# Substitutions in an antibody Fv against proteinase inhibitor I13

Target, proteinase inhibitor I13 from Mesangiospermae: MADQCEGKDSWPELLGAQGTVAKETIESENSLVKAEIVLEGTIVPINIRRQCDRVRVWVDTDGIVTRVPTIG

Starting Fv, with heavy (HC) and light (LC) chains each numbered sequentially: VH: QVQLVQSGAEVKKPGSSVKVSCKASGGNFSNSQNHWVRQAPGQGLEYLGYIVPRFDVANYNEKFKGRVTITADKSTSTAYMELSSLRSEDTAVYYCARYEISKREPPPSYWGQGTMVTVSS VL: DVVMTQSPLSLPVTLGQPASISCRSSQSLVDDDGDTLLYWFQQRPGQSPRRLIYKVSNLDSGVPDRFSGSGSGTDFTLKISRVEAEDVGVYYCMQLTGMPFTFGQGTKLEIK

Predicted complex (target, then binder):
Amino acid sequence: MADQCEGKDSWPELLGAQGTVAKETIESENSLVKAEIVLEGTIVPINIRRQCDRVRVWVDTDGIVTRVPTIG
Amino acid sequence: QVQLVQSGAEVKKPGSSVKVSCKASGGNFSNSQNHWVRQAPGQGLEYLGYIVPRFDVANYNEKFKGRVTITADKSTSTAYMELSSLRSEDTAVYYCARYEISKREPPPSYWGQGTMVTVSS
Amino acid sequence: DVVMTQSPLSLPVTLGQPASISCRSSQSLVDDDGDTLLYWFQQRPGQSPRRLIYKVSNLDSGVPDRFSGSGSGTDFTLKISRVEAEDVGVYYCMQLTGMPFTFGQGTKLEIK
């Protein structure tokens, strides 16, 4: 399986946006991904392989995007 | 200060189900990661899964997938763990543990008192 | 599953003497952020577990400074510089990188 993911794979412009807005933007700009909102500090399992169908949208407790959303 | 109070001990027959509750008093239940762990008598600790109530997202130990369901009720600040198709090897103390999700380090962590579930014919 | 192996499983110690507990993981515990997700828990007799150390070496609130953690990669150690009576119990290492999150078998510390 190739490591290359199709379509836009990074959203630097969404840093500081509302998480819900970021999710909508990501899913509209790449129809192959689902965006999952994650609170900073949540312990999530790490991925051994890059997942091309998911973008984690890390947010603070106010729902503001804290990391550049990227596929994986 | 957060306190976690679990429901009382249960005696169950094989093939039945049990639902254990874990009620939080204080803290931000919505923005917490709520873990479930069990301990068979005289044995070590075994992880079952977690839920984050804010997004209603649960993740499970695959060993228990299909038999365990973890849920949360934000209106009562209560997490639940339901285990179905009980077997004698499910006899254990079931613990809830809560991790407050925050930027602060160390993040606050709390454990319930445990709920003994005994499965016997 | 990530396998966590503790040694020894039984640790009789004279009061006031040091104790050392080893924990080895079957794979690296470093997450995407560069943190090493290795935790230590203490379970005193008849009690719920309590977090002692988070991310290898950081003492939790209220944990005496006679406790310390160290290690990297796949090899980790919990040390007690001078064992006290209240330290009796079972100690578990835990990894939080892969689902299921897993514990070591536990090390039972007893006063001899």

All structures and effects described here come from computational predictions of the binding interface, not from measurements.

## HC p.Tyr99Leu

Calculations indicate that HC p.Tyr99Leu strongly disfavors complex formation. In CDR-H3, the tyrosine hydrogen-bonds to the backbone of target Gly41 and rests against target Ile43. Leucine has neither the hydroxyl nor the broad ring, which may explain why no reliable binding arrangement emerges. The starting design remains the template, the best design so far.

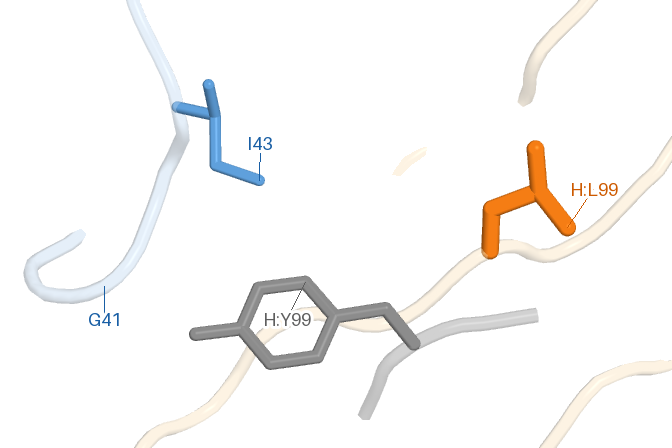
HC p.Tyr99Leu, with the old side chain in gray, the new one in orange, and target Gly41 and Ile43 in blue. In every panel, a dashed line is a polar contact in that particular model; a bond that most other predictions lack is treated as absent in the text.

## HC p.Ala58Ile

The substitution HC p.Ala58Ile is made in CDR-H2, and predicted binding improves. Neither residue touches the target consistently, but HC Tyr50 and HC Asn59 now lie against target Pro45. The effect is probably indirect, with the larger, β-branched side chain adjusting how its neighbors sit. This variant becomes the template.

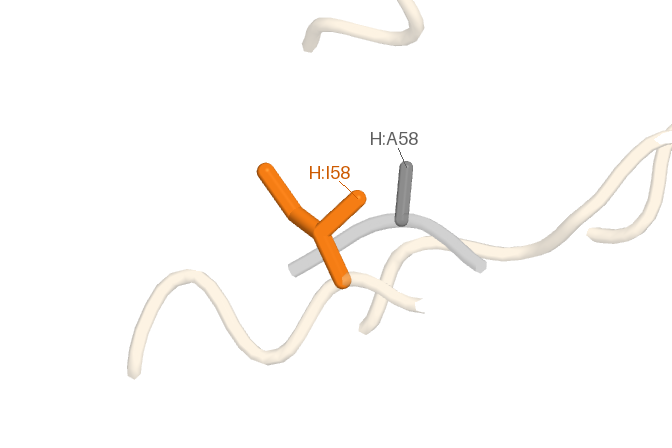
HC p.Ala58Ile, with no target residue near enough to show.

## HC p.Val52Phe

With HC p.Val52Phe, the modeled complex seems much more loosely bound. This CDR-H2 valine only grazes target Leu39 and Thr42. A larger hydrophobic group could in principle extend those contacts, yet the variant cannot be placed reliably, suggesting too little room for a ring. Valine stays.

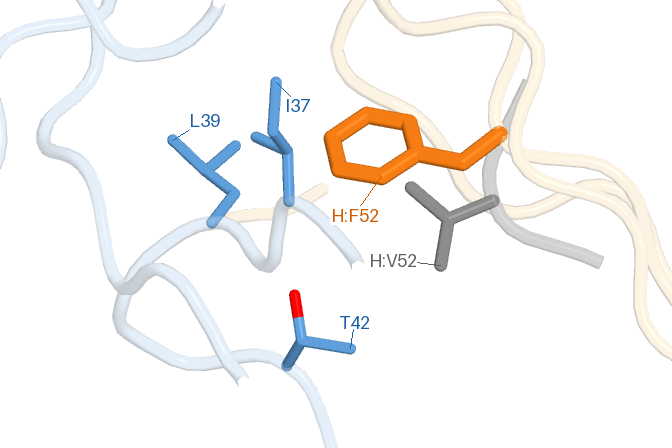
HC p.Val52Phe beside target Ile37, Leu39 and Thr42.

## HC p.Asn31Met

With HC p.Asn31Met, predicted affinity falls. In CDR-H1, methionine preserves the asparagine's contact with target Leu39 and also reaches target Thr61, but HC Arg54 loses its hydrogen bond to that threonine's backbone. The added packing apparently fails to repay the lost bond, and the template keeps asparagine.

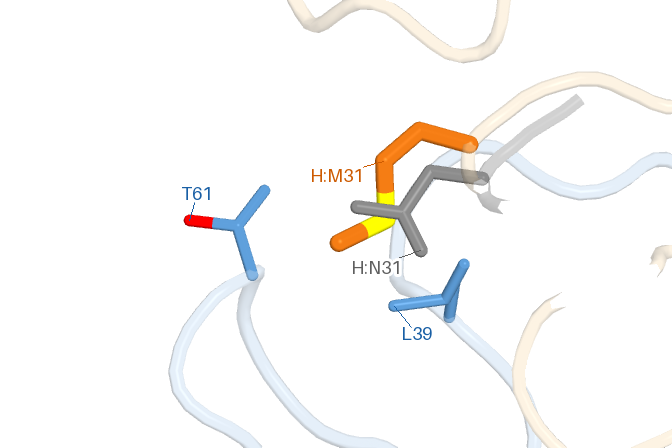
HC p.Asn31Met beside target Leu39 and Thr61.

## HC p.Ile101Asn

The calculations show HC p.Ile101Asn weighing heavily against complex formation. This CDR-H3 isoleucine nestles against target Leu39, Gly41 and Thr42, whereas asparagine yields no dependable complex. A polar amide is costly to bury without hydrogen-bond partners and probably suits the leucine's surface poorly. Isoleucine is retained.

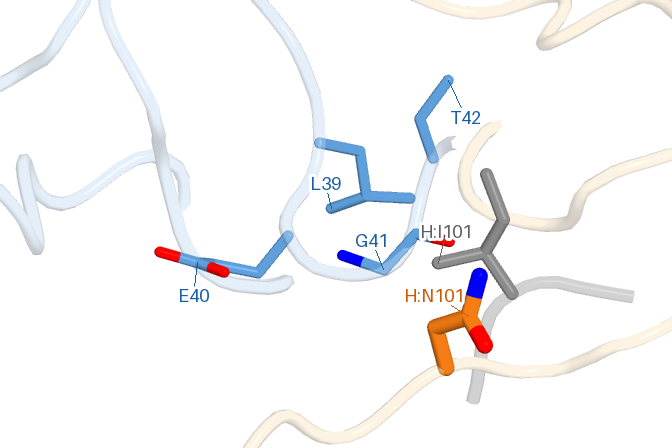
HC p.Ile101Asn beside target Leu39, Glu40, Gly41 and Thr42.

## HC p.Arg54Gln

When HC p.Arg54Gln is introduced in CDR-H2, predicted binding declines steeply. Arginine donates a hydrogen bond to the backbone of target Thr61; with glutamine, the binder's position becomes uncertain. Glutamine can also donate hydrogen bonds, so the reach or charge of arginine may be what matters. The template is unchanged.

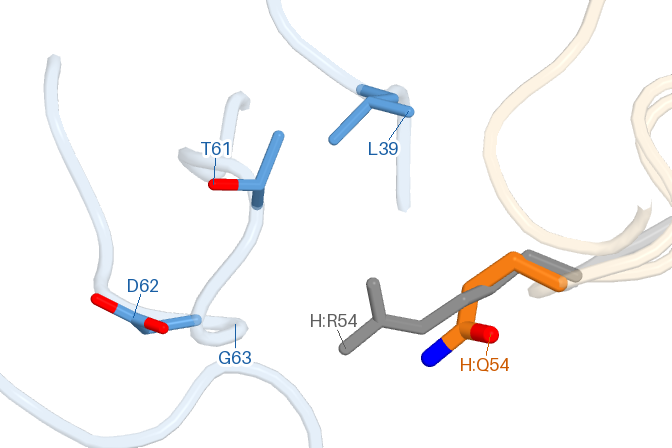
HC p.Arg54Gln near target Leu39, Thr61, Asp62 and Gly63.

## HC p.Val52Ile, p.Tyr99Thr and p.Ile101Leu

With HC p.Val52Ile, p.Tyr99Thr and p.Ile101Leu together, the predicted complex seems far looser. The original residues meet the target between Leu39 and Ile43, and their replacements give no convincing arrangement. Two substitutions are conservative, while threonine removes a ring and holds its hydroxyl much closer to the main chain. Their effects cannot be separated, and none is kept.

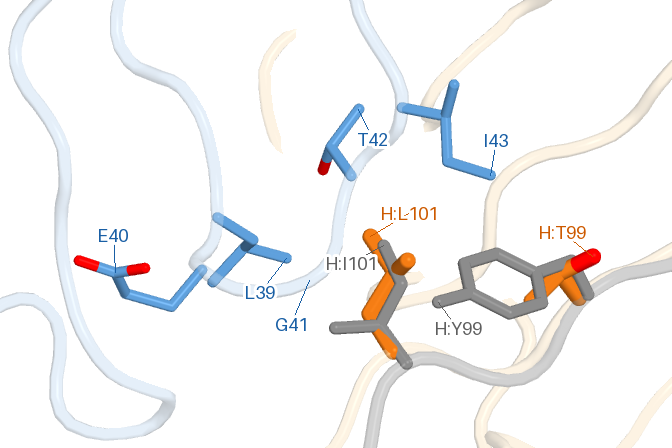
HC p.Ile101Leu and p.Tyr99Thr along target Leu39 to Ile43.

## HC p.Phe55Arg

With HC p.Phe55Arg, computed affinity drops sharply. The CDR-H2 phenylalanine covers target Ile37, Leu39 and Val59, a hydrophobic patch on the strands. Arginine would bring a charge onto this patch, a likely reason that no well-defined complex results. Phenylalanine stays.

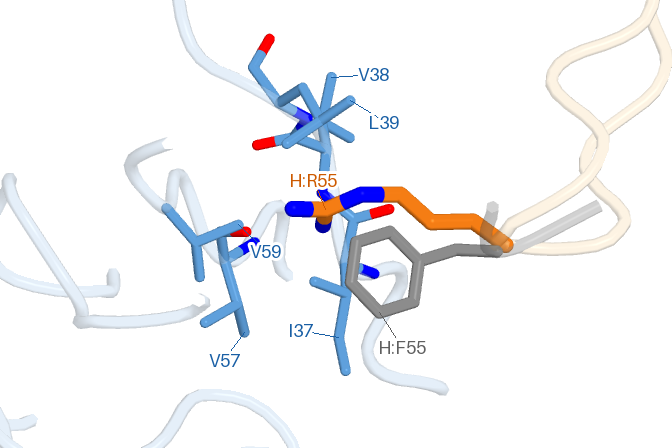
HC p.Phe55Arg overlaid on the template's pose, near target Ile37, Leu39 and Val59.

## HC p.Asn31Phe, p.Phe55Met and p.Ile101Leu

Calculations indicate that combining HC p.Asn31Phe, p.Phe55Met and p.Ile101Leu greatly disfavors association. All three original residues touch target Leu39, one from each HC CDR. The replacements are all nonpolar, yet the variant has no reliable placement, suggesting that shape matters as well as hydrophobicity. No single substitution can be blamed, and the set is discarded.

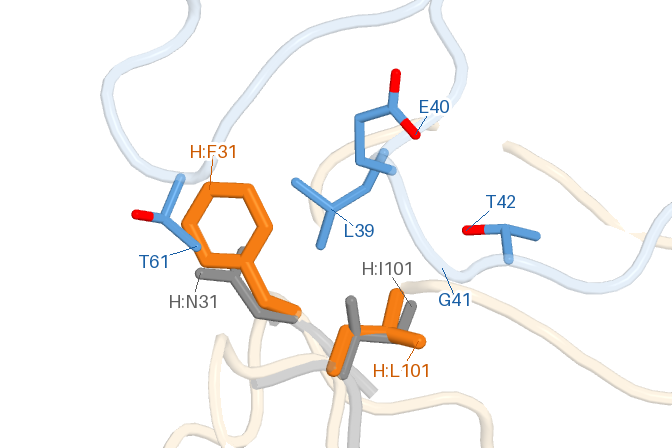
HC p.Ile101Leu and p.Asn31Phe near target Leu39 to Thr42 and Thr61.

## HC p.Arg54Tyr, HC p.Phe55Ile and LC p.Leu96Tyr

The binder receives HC p.Arg54Tyr, HC p.Phe55Ile and LC p.Leu96Tyr, and predicted binding deteriorates greatly. In the template, these positions respectively bond to the target Thr61 backbone, cover the hydrophobic patch and touch target Ile43 from CDR-L3. The variant gives no trustworthy structure to show which disturbance matters most, and it is set aside.

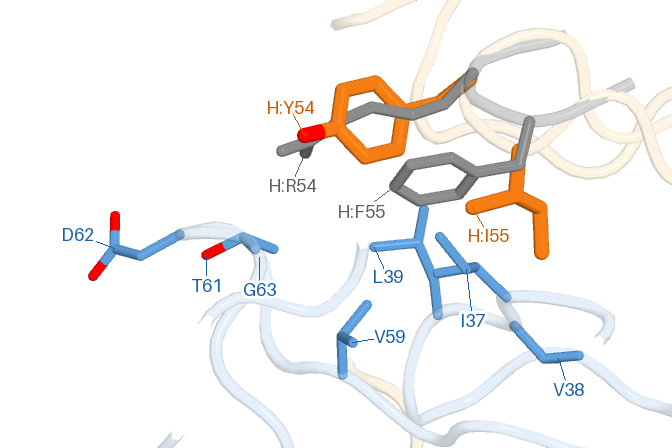
HC p.Phe55Ile and p.Arg54Tyr overlaid on the template's pose, near target Ile37, Leu39, Val59 and Thr61.

## HC p.Val57Thr

With HC p.Val57Thr, the modeled complex seems more tightly bound. This CDR-H2 valine leans on target Glu36. Threonine has nearly the same shape, with a hydroxyl replacing a methyl group, and it keeps that contact while adding a hydrogen bond to the backbone of target Ile37. Gaining a bond without sacrificing packing plausibly explains the benefit. The substitution joins HC Ile58 in the template.

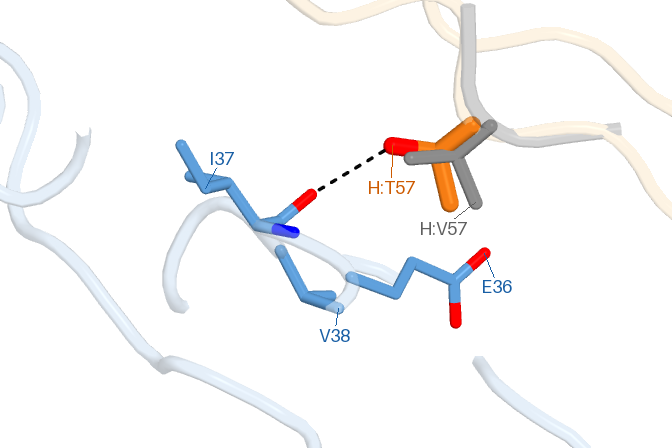
HC p.Val57Thr beside target Glu36, Ile37 and Val38.

## HC p.Thr57Arg

With HC p.Thr57Arg, predicted affinity falls steeply. Arginine still touches target Glu36 and forms a salt bridge with it, and another bridge appears between LC Asp33 and target Arg67. However, the bond to the target Ile37 backbone disappears, and the new positive charge sits near target Arg56. These costs appear to outweigh the bridges, so threonine stays.

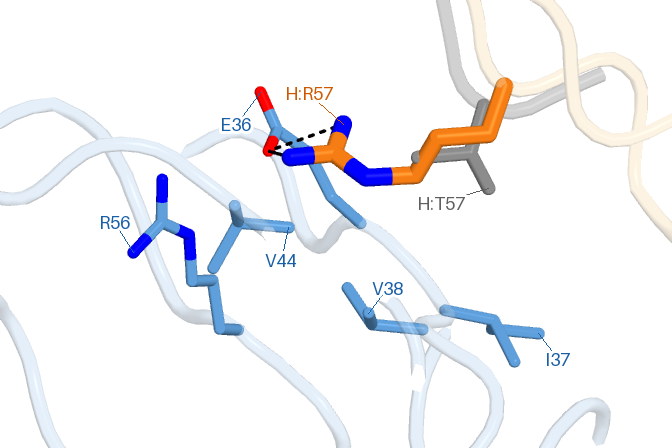
HC p.Thr57Arg near target Glu36, Ile37 and Arg56.

## HC p.Val52Trp

By calculation, HC p.Val52Trp strongly hinders complex formation. Valine's glancing contacts with target Leu39 and Thr42 give way to an uncertain placement of the whole binder. Tryptophan thus behaves like phenylalanine here, reinforcing the inference that space is limited. The template keeps valine.

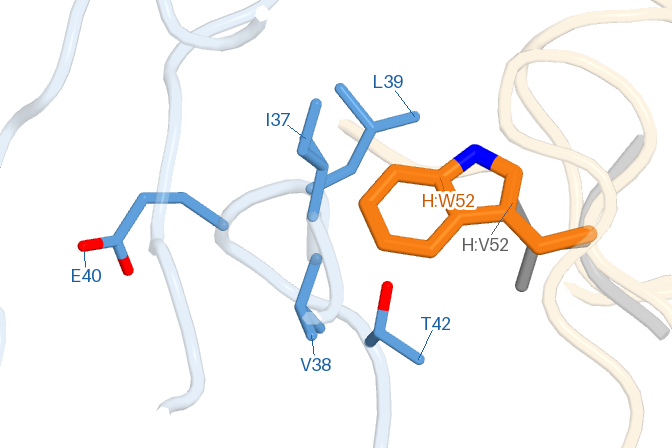
HC p.Val52Trp overlaid on the template's pose, near target Ile37, Leu39 and Thr42.

## HC p.Asn31Asp, p.Tyr99Trp and p.Ile101Ala

The substitutions HC p.Asn31Asp, p.Tyr99Trp and p.Ile101Ala are made together, and predicted binding declines. HC Asp31 still meets target Leu39, but HC Trp99 loses the tyrosine's hold on target Gly41 and Ile43. HC Ala101 touches target Gly41 without reaching Leu39 or Thr42, and LC Thr97 no longer rests against target Ile46.

The sparser interface probably explains the decline, although no substitution is isolated. A defined complex survives with alanine at HC position 101, hinting that asparagine's difficulty there involves polarity. The template stands.

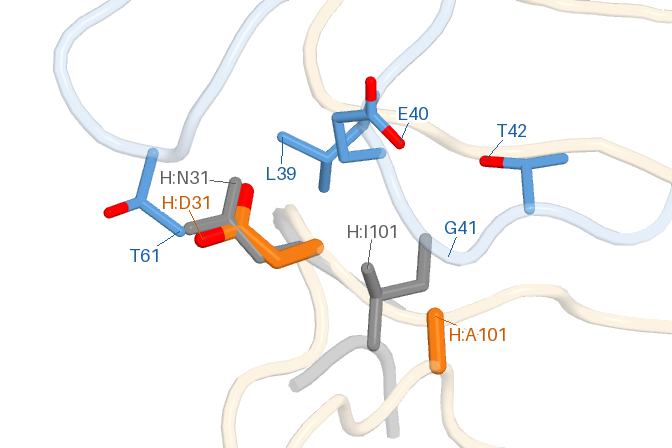
HC p.Ile101Ala and p.Asn31Asp near target Leu39 to Thr42 and Thr61.

## HC p.Gln33Glu

With HC p.Gln33Glu, the computed complex seems much more weakly held. The CDR-H1 glutamine lies against target Thr42 and Ile43 and hydrogen-bonds to the latter's backbone. Glutamate retains a backbone bond but loses the packing, and HC Tyr99 also loses contact with target Ile43. Since the shapes are so similar, the cost of burying a charge is a likely cause. Glutamine is retained.

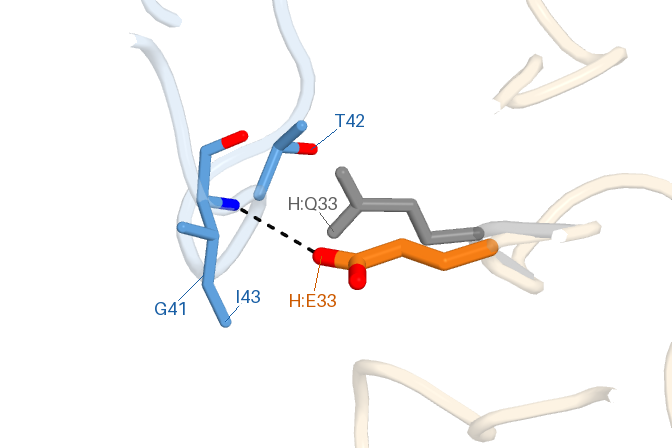
HC p.Gln33Glu beside target Gly41, Thr42 and Ile43.

## HC p.Asn59Gly, HC p.Pro107Gly and LC p.Val30Met

With HC p.Asn59Gly, HC p.Pro107Gly and LC p.Val30Met, predicted affinity rises. In CDR-H2, HC Gly59 gives up a marginal contact with target Pro45. In CDR-H3, HC Gly107 brushes target Ile43, where proline has no lasting contact. In CDR-L1, LC Met30 skims target Ile46 just as valine does.

Elsewhere, HC Tyr99 gains packing against target Gly41, while HC Gln33 parts from target Thr42. The glycines may let the loops settle differently, but these small shifts neither clearly explain the gain nor single out a substitution. All three enter the template.

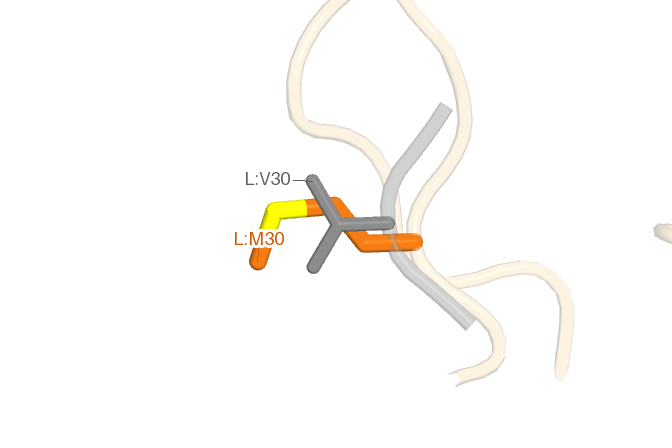
LC p.Val30Met, with no target residue near enough to show.

## HC p.Gln33Met

Calculations indicate that HC p.Gln33Met greatly disfavors the complex. Methionine touches target Thr42 and Ile43 but cannot reproduce glutamine's backbone hydrogen bond. HC Tyr50 also loses its packing with target Pro45, as does HC Tyr99 with target Gly41. Taken with the glutamate result, this suggests a need for a neutral side chain that both packs and hydrogen-bonds. Glutamine stays.

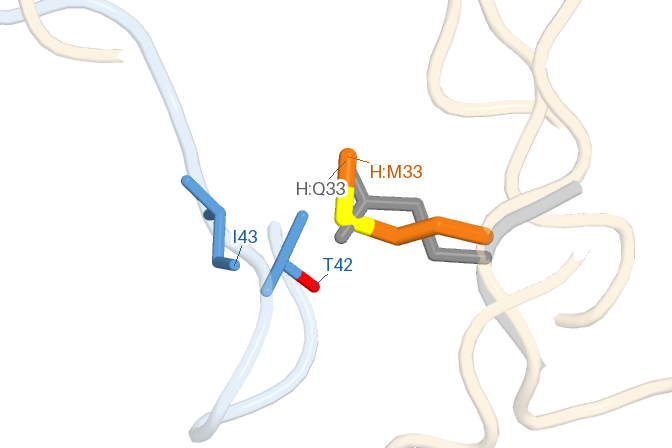
HC p.Gln33Met beside target Thr42 and Ile43.

## HC p.Tyr50Pro

When HC p.Tyr50Pro is made in CDR-H2, predicted binding suffers a large decline. Tyrosine lies against target Pro45, an often favorable pairing of rings, and the variant has no credible binding arrangement. Proline removes the aromatic surface and may also distort the binder's backbone. It is not adopted.

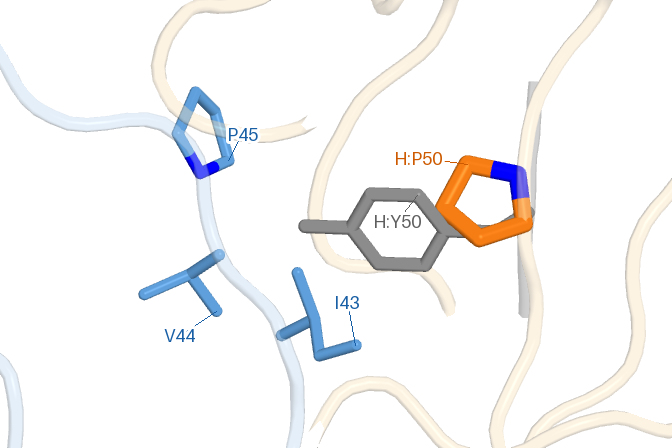
HC p.Tyr50Pro overlaid on the template's pose, near target Ile43, Val44 and Pro45.

## The resulting design

The best design of the series carries HC p.Val57Thr, p.Ala58Ile, p.Asn59Gly and p.Pro107Gly, together with LC p.Val30Met. Its predicted binding is far better than that of the starting Fv, although the interface is modeled with only moderate confidence.

Its sequence is: VH: QVQLVQSGAEVKKPGSSVKVSCKASGGNFSNSQNHWVRQAPGQGLEYLGYIVPRFDTIGYNEKFKGRVTITADKSTSTAYMELSSLRSEDTAVYYCARYEISKREPGPSYWGQGTMVTVSS VL: DVVMTQSPLSLPVTLGQPASISCRSSQSLMDDDGDTLLYWFQQRPGQSPRRLIYKVSNLDSGVPDRFSGSGSGTDFTLKISRVEAEDVGVYYCMQLTGMPFTFGQGTKLEIK

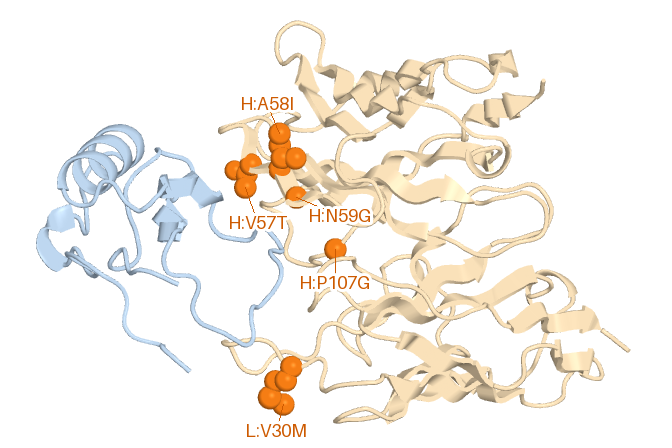
The whole final complex, with the target in pale blue, the binder in pale orange, and side chains that differ from the start as orange spheres.

## What the target wants from a binder

The predictions favor well-fitted nonpolar surfaces along the target's strands and its loop from Gly41 to Ile46. HC Phe55 covers target Ile37 and Val59, while HC Ile101 and HC Asn31 meet target Leu39. LC Leu96 touches target Ile43; HC Tyr50, LC Met99 and LC Phe101 gather around target Pro45; and LC Asp31 and LC Thr97 contact target Ile46.

They also favor hydrogen bonds to the target's backbone: from the compact HC Thr57 to Ile37, the aromatic HC Tyr99 to Gly41, the neutral HC Gln33 to Ile43, the long HC Arg54 to Thr61, and the LC Thr97 main chain to Ile46. Residues with little direct contact can help too, as HC Ile58 does alone and HC Gly59, HC Gly107 and LC Met30 do as a group.

On the HC, the predictions argue against aromatic bulk at position 52, charge at 33 or 55, a polar amide at 101, proline at 50 and glutamine at 54. They likewise disfavor giving up a bond to the target's backbone for extra packing or a salt bridge, as happens with methionine at HC position 31 or 33 and arginine at HC position 57.